The starting design is a nanobody modelled against an Agenet-like domain from Macleaya cordata, with all three CDR loops touching a surface of strands and loops.

Target: MEFSRGERVEISIKQKDFYGSYYTGKFLSGVGLNKFLVEYETLRSNRCETSRITDIVDAPNVRPFPPEVKVTDFSLHDIVDAYENDAWWVGTISGIINSTNYYVYFENTGEIFAYPNSDLRVHQELVNGNWVVSHKKGLK

Starting design: QVQLVESGGGLVQPRGSLRLSCAASGFTVDDYRMSWYRQAPGKEREMVSTIKARDDETNYSDSVKGRFTISRDNAKNTVYLHMNSLKPEDTAVYYCNARSLLDNPWGQGTQVTVSS

Folding the sequences together gives this model.
Amino acid sequence: MEFSRGERVEISIKQKDFYGSYYTGKFLSGVGLNKFLVEYETLRSNRCETSRITDIVDAPNVRPFPPEVKVTDFSLHDIVDAYENDAWWVGTISGIINSTNYYVYFENTGEIFAYPNSDLRVHQELVNGNWVVSHKKGLK
Amino acid sequence: QVQLVESGGGLVQPRGSLRLSCAASGFTVDDYRMSWYRQAPGKEREMVSTIKARDDETNYSDSVKGRFTISRDNAKNTVYLHMNSLKPEDTAVYYCNARSLLDNPWGQGTQVTVSS
Repeated sequence: MEFSRGERVEISIKQKDFYGSYYTGKFLSGVGLNKFLVEYETLRSNRCETSRITDIVDAPNVRPFPPEVKVTDFSLHDIVDAYENDAWWVGTISGIINSTNYYVYFENTGEIFAYPNSDLRVHQELVNGNWVVSHKKGLK
Repeated sequence: QVQLVESGGGLVQPRGSLRLSCAASGFTVDDYRMSWYRQAPGKEREMVSTIKARDDETNYSDSVKGRFTISRDNAKNTVYLHMNSLKPEDTAVYYCNARSLLDNPWGQGTQVTVSS
């Protein structure tokens, strides 16, 4: 995947505690073989107050920022991303509080928390250059 | 710099209680979903409790529900884990973490040992 400097991207963090996360950032440059220099949009430096964090990441873990998919409501078992702690975290709708608030189950940790729809988005995967919406085939 | 310092562990009898503390510096704990993890010898680190950013919504693993309580004191920038009805299987090193790319701010942890 080839990016232009300043292009908005997402970085997938493959470490165990971060599985299912996407951090928003900007592509800055290629670095050697198969690595990118990126700047995170919302992460702060170790000093926490003054500067954005840059990182050198494996190129396969970087994707374009996904297109917006507008939905009126989420349904039980829909695969979503919930925004928290500077990232989008993959989960499933496990409960409907009302039209604007939902419970999300995070399989990696077993956690269930409530999120407003403004912090939720449809989960998408980039497959062979095409964005696909993840469908929950089996309703439970 | 970002630091997390766990304390309050020790040796305790079964059915006993402990309070763990996680003092944070370099960031505000109220801005982040904060979690307690534990790691027993030869096992992978597992999440035991989480408190949501900016509100007091909490989550617990099945193994600790009803026995452990997580809380946050924003004035002290500290997260607590109140552990009651302790069992030998709760023996582990306990860590707190923000679950963010804050340069992976894992502390040294605090050892909890429940006698068998």

Numbering is sequential along each chain and follows no antibody scheme. The binder's K52, E57 and N59, in CDR2, gather around target F113. In CDR1, binder R33 forms a salt bridge with target E84, while in CDR3, binder L101 rests among target I13, F18, Y23, Y40 and L43. Structures and outcomes alike are computed rather than measured, each effect coming from a comparison of predicted interfaces. Each mutant is made from and judged against the working design, the best so far.

Binder E57 lies against target F113 and hydrogen-bonds to the backbone of target A114. What is the predicted consequence of E57I for target engagement?

Result: Probably much weaker engagement. The mutant has no dependable placement on the target. Isoleucine cannot make a side-chain hydrogen bond, which suggests that a greasy neighbour for target F113 is not enough here.

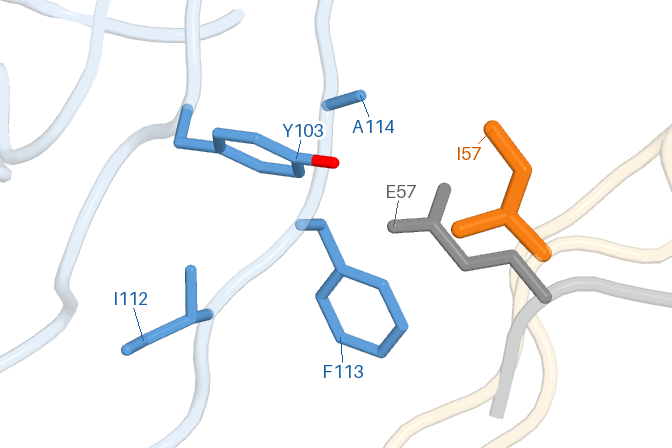
E57I beside target I112, F113 and A114, with the old side chain gray, the new one orange and target residues blue. Here and below, any dashes link polar atoms that lie close in one sampled model; some don't hold up in repeat predictions, and the text doesn't count them.

Binder K52 leans on the aromatic target residues F113 and Y115. For binding, is K52L one to keep or toss?

Result: Toss; predicted binding worsens sharply. No clear bound arrangement emerges. Lysine can lay a long, flexible chain along aromatic rings and offer them a positive charge, and leucine may lack the necessary reach or charge.

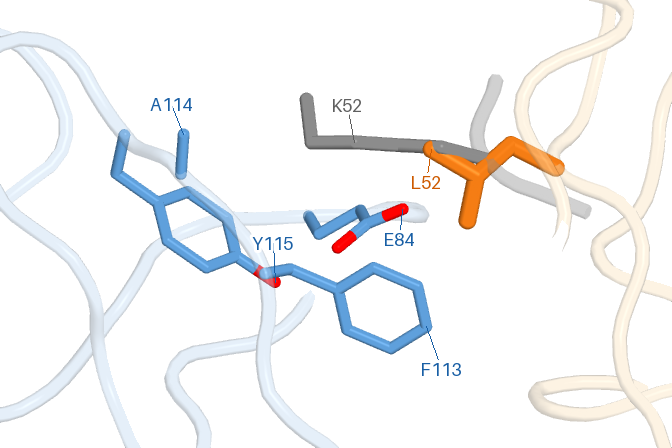
K52L with target E84, F113, A114 and Y115.

Binder F27, in CDR1, makes no lasting contact with the target. Which way does affinity move with F27P?

Result: Steeply downward, in the prediction. The binder's placement becomes uncertain, and direct contacts do not explain why. Phenylalanine here commonly supports the fold of CDR1, so proline may distort the loop.

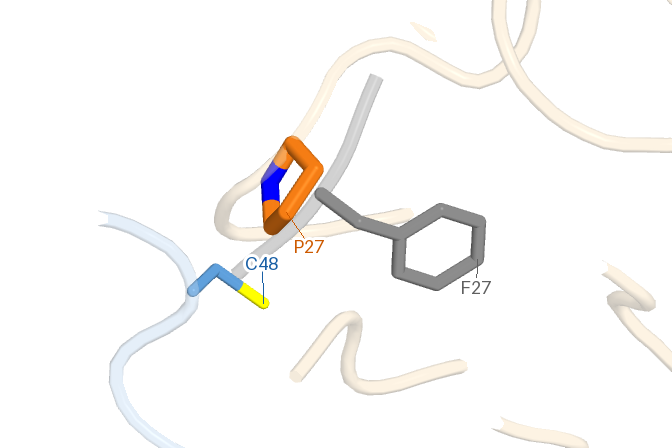
F27P, laid onto the earlier design's pose, with target C48.

Binder S100, in CDR3, hydrogen-bonds to target D86. What should S100G do to engagement?

Result: Weaker engagement is predicted. The complex cannot be modelled with confidence. Glycine removes the hydroxyl and loosens the backbone beside binder L101, and either change could account for the loss.

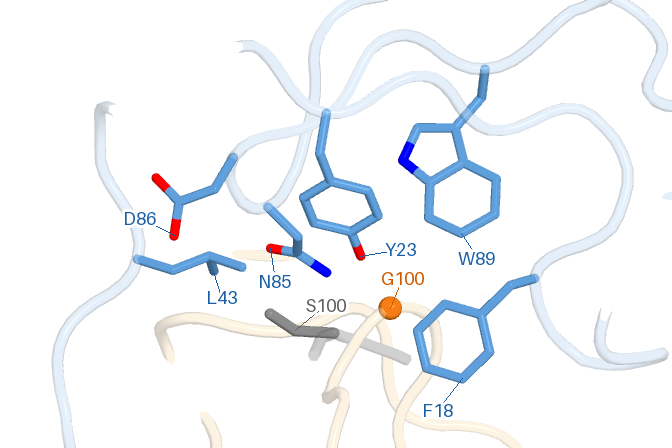
S100G among target F18, Y23, N85, D86 and W89.

Binder A98, in CDR3, makes a backbone hydrogen bond to target N85. Keep or toss A98G?

Result: Toss; binding is expected to be far worse. The mutant finds no convincing pose. Glycine could still make that backbone bond, so the likelier cause is added flexibility, or the loss of a methyl group that braces the loop.

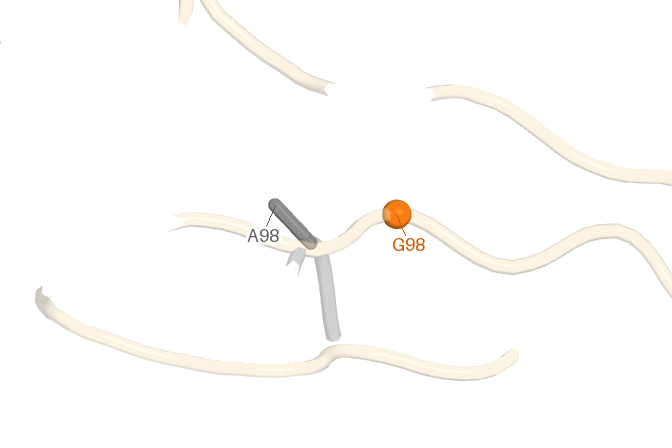
A98G, with no target residue close enough to be drawn.

Binder E57 touches target F113 and bonds to the target backbone at A114. In which direction does E57P move affinity?

Result: Modelled affinity falls a long way. No reliable pose remains to inspect. Proline has no polar tip to reach the target backbone, and its ring may also bend CDR2 out of shape.

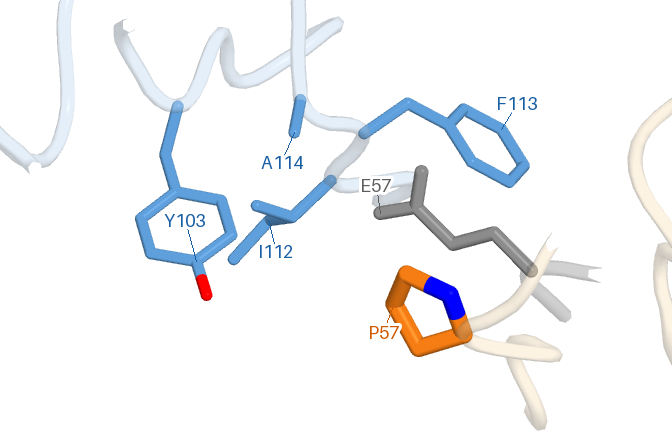
E57P near target Y103, I112, F113 and A114.

Binder Y32, in CDR1, rests on target N85 and hydrogen-bonds to target D86. How is Y32P likely to affect engagement?

Result: Predicted engagement weakens. P32 only grazes target N85, although binder L102 gains contact with target I53. That gain apparently cannot repay the loss of the tyrosine's packing and hydrogen bond.

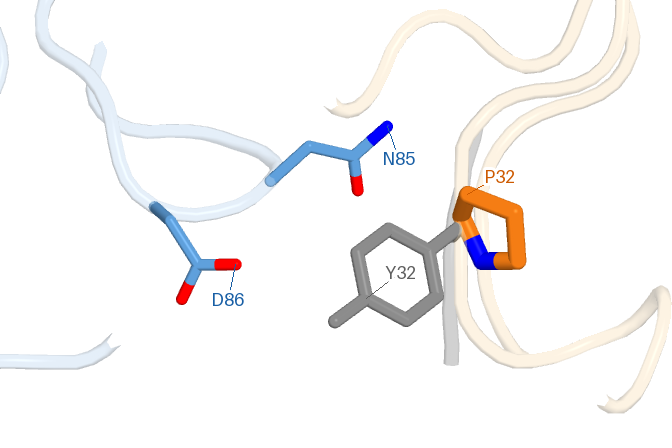
Y32P next to target N85 and D86.

E57Y puts an aromatic ring where the binder's glutamate meets target F113 and the backbone of A114. Is it worth keeping for binding?

Result: Toss; computed binding is much worse. The binder has no well-defined position on the target. Tyrosine could in principle stack on phenylalanine, but it is probably too bulky and rigid to place its hydroxyl where the glutamate made its bond.

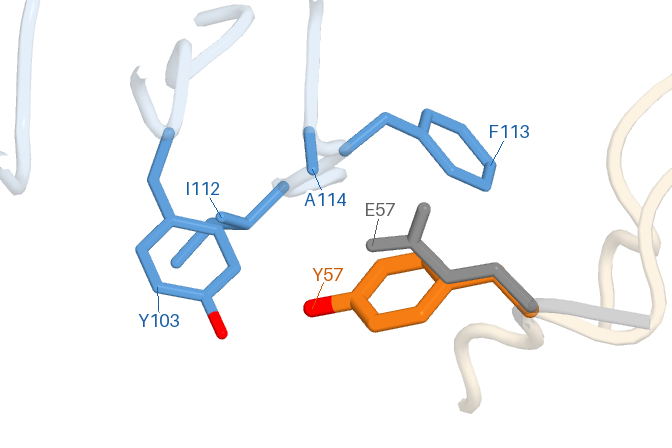
E57Y alongside target I112, F113 and A114.

E57Q puts an amide in place of the same binder carboxylate, beside target F113 and A114. Where does affinity go?

Result: Upward, by prediction, and E57Q joins the working design. Q57 retains the contact with target F113 and the backbone hydrogen bond, and now also fits against target A114. Glutamine preserves glutamate's length and polar tip, unlike isoleucine, proline or tyrosine. Its neutral amide can donate as well as accept hydrogen bonds and is probably easier to bury than a charge.

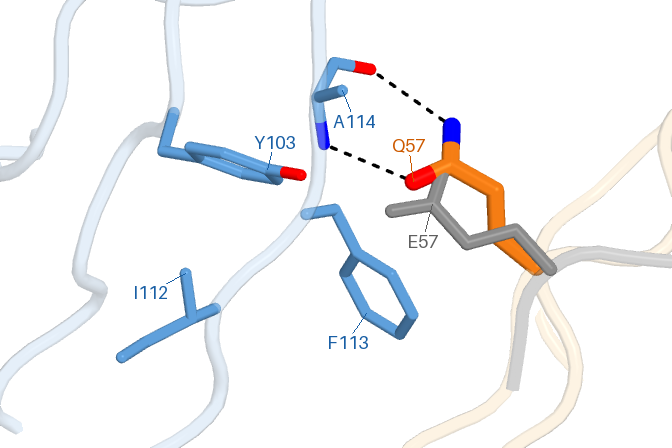
E57Q with target Y103, I112, F113 and A114.

In the working design, binder A53 of CDR2 just brushes target E84 and N85. What consequence for engagement follows from A53R?

Result: Engagement is expected to weaken. R53 lies against target E84 without forming a salt bridge. Binder N59 gains packing against target I112, but binder R99 loses its salt bridge to target E111. The long side chain may force adjustments elsewhere, and a nearby opposite charge does not guarantee a useful pair.

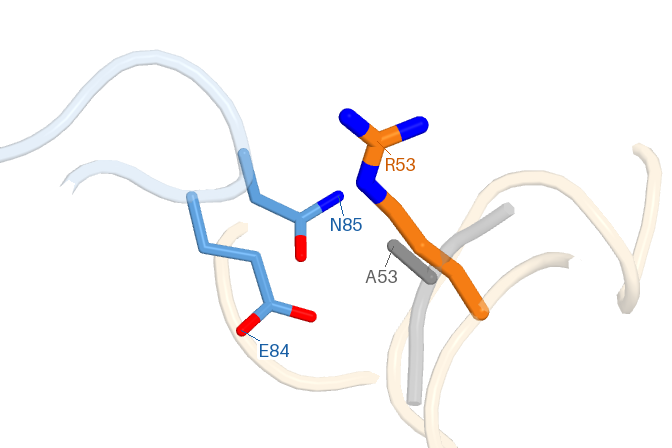
A53R beside target E84 and N85.

Binder Y32 now makes only glancing contact with target R44, N46 and N85. Binding-wise, keep or toss Y32K?

Result: Either; predicted binding is about the same, and the working design retains tyrosine. K32 contacts target N85 and forms a salt bridge with target D86. The pose shifts, bringing binder R33 against target E84, binder L101 against target Y23, and binder E44 into a salt bridge with target K16, while binder S100 leaves target W89. The new charge pairs may be worth little more than the interactions with water that they replace.

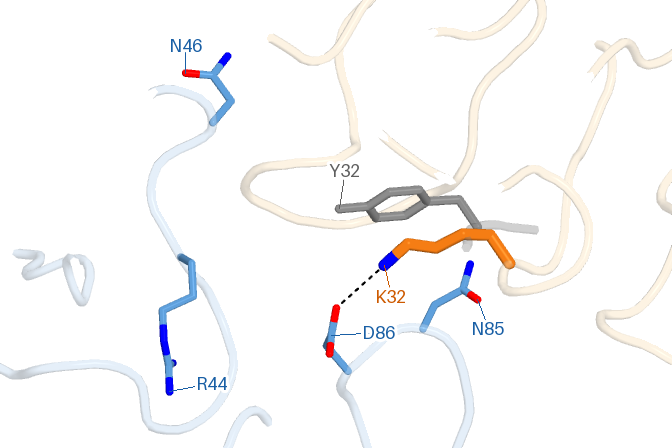
Y32K among target R44, N46, N85 and D86.

Binder Q57 sits against target F113 and A114, bonding to the latter's backbone. Which way does Q57R send affinity?

Result: Far downward, as modelled. No trustworthy pose is found. Arginine can donate hydrogen bonds, but it is longer and positively charged. Together with the other substitutions here, this suggests that the site needs a polar group at the reach of glutamine or glutamate.

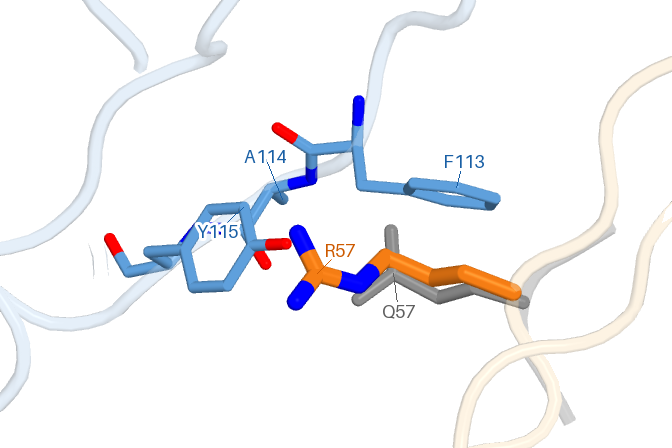
Q57R, laid onto the earlier design's pose, with target F113, A114 and Y115.

Binder L102, in CDR3, touches target L43. What would you predict for engagement with L102V?

Result: Stronger engagement is predicted, and L102V is carried forward alongside E57Q. V102 meets target I53 instead. Binder R99 gains contact with target F18, and binder L101 with target I13 and F18. Meanwhile, binder R33 loses its salt bridge to target E84, its contact with F113 and its hydrogen bond to Y115. The shorter, branched valine may let CDR3 settle more snugly on the hydrophobic patch, outweighing those losses.

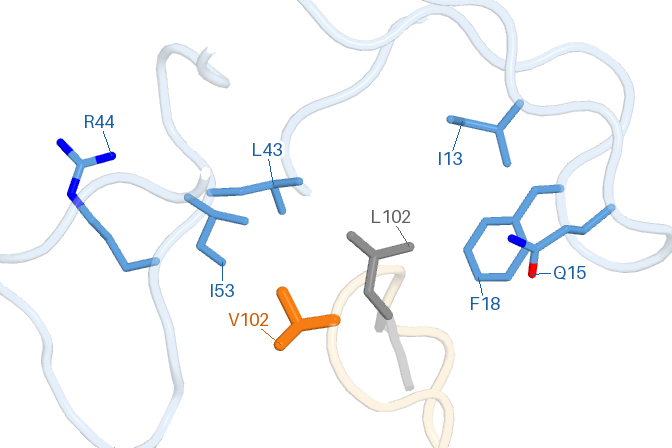
L102V with target I13, F18, L43 and I53.

Binder L101 nestles among target I13, F18, Y23, Y40 and L43. Should L101P be kept or tossed?

Result: Toss; modelled binding worsens. P101 holds on to the rest of the patch but no longer reaches target Y40. Proline probably fills the hollow less deeply than leucine, and it may constrain the loop as well.

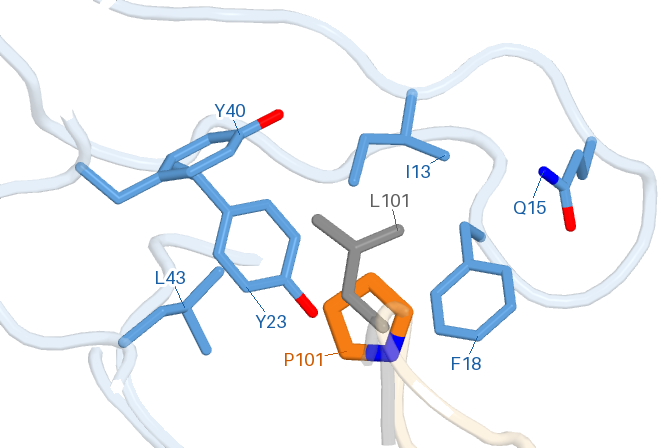
L101P among target I13, F18, Y23, Y40 and L43.

Binder A53 now makes a backbone hydrogen bond to target E84. In which direction does affinity move with A53F?

Result: Predicted affinity drops sharply. F53 presses against target E84 without that bond, and the pose shifts. Binder R33 regains its interactions with target E84, F113 and Y115, but binder L101 loses target I13, F18 and Y23. As with arginine, bulk seems poorly accommodated, here perhaps levering CDR3 off its patch.

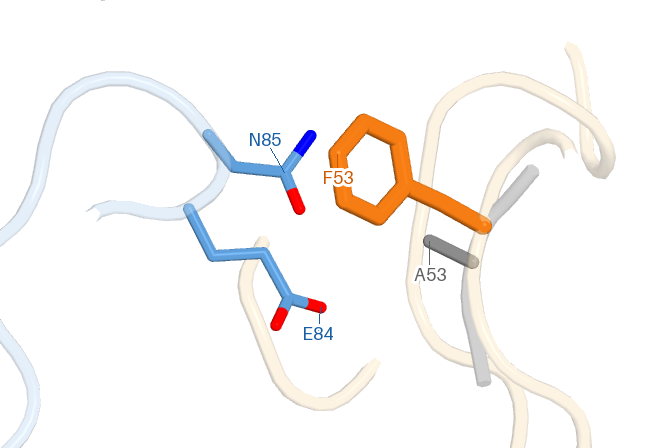
A53F next to target E84 and N85.

Binder R99, in CDR3, lies against target F18 and W89. What is the likely effect of R99G on engagement?

Result: Much weaker engagement is expected. G99 scarcely reaches either ring, and the binder shifts. Binder Y32 gains contact with target N85, and binder R33 gains packing and a salt bridge with target E84, but binder L101 comes away from target I13, F18 and Y23. Arginine's long chain and flat, charged end suit aromatic surfaces and may help hold the whole loop in place.

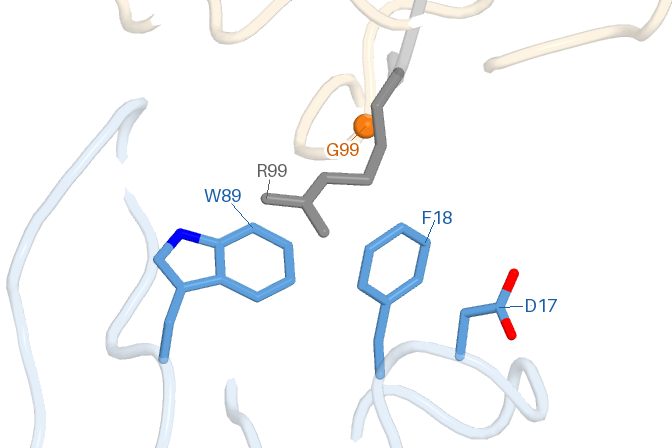
R99G with target D17, F18 and W89.

The best design overall carries E57Q and L102V. Its modelled interface is confident, and it is predicted to bind far better than the starting design.

Final design: QVQLVESGGGLVQPRGSLRLSCAASGFTVDDYRMSWYRQAPGKEREMVSTIKARDDQTNYSDSVKGRFTISRDNAKNTVYLHMNSLKPEDTAVYYCNARSLVDNPWGQGTQVTVSS

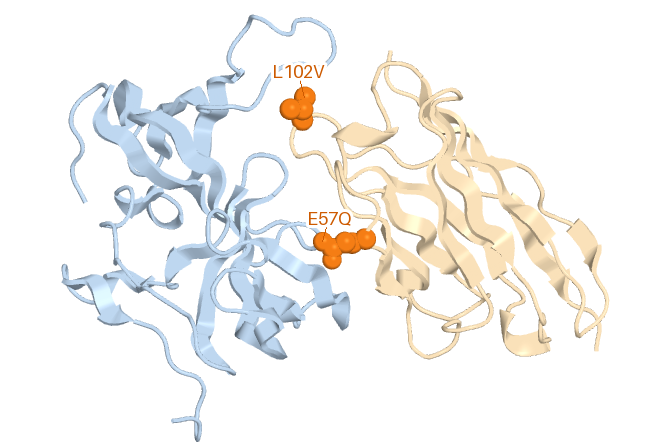
The whole final complex, with the target pale blue, the binder pale orange and the side chains changed by E57Q and L102V as orange spheres.

The predictions favor a binder that holds two parts of this target at once. Along the target strand from E111 to Y115, they favor polar side chains that both pack and hydrogen-bond. Binder Q57 and N59 lie against target F113 and bond to the target backbone at A114 and I112, respectively. Binder T50 and R33 engage target E111, while the long, charged binder K52 lies against target E84, F113 and Y115. On the target's hydrophobic patch, the predictions favor leucine at binder position 101, arginine at 99 against target F18 and W89, and a compact valine at 102 against target I53.

In the binder, they disfavor bulk at 53, leucine at 52, and side chains at 57 that depart from glutamine's reach and polarity. They also disfavor glycine at 98, 99 or 100 and proline at 27, 32, 57 or 101. An extra salt bridge appears to be a poor trade when binder L101 loses part of its seat on the hydrophobic patch.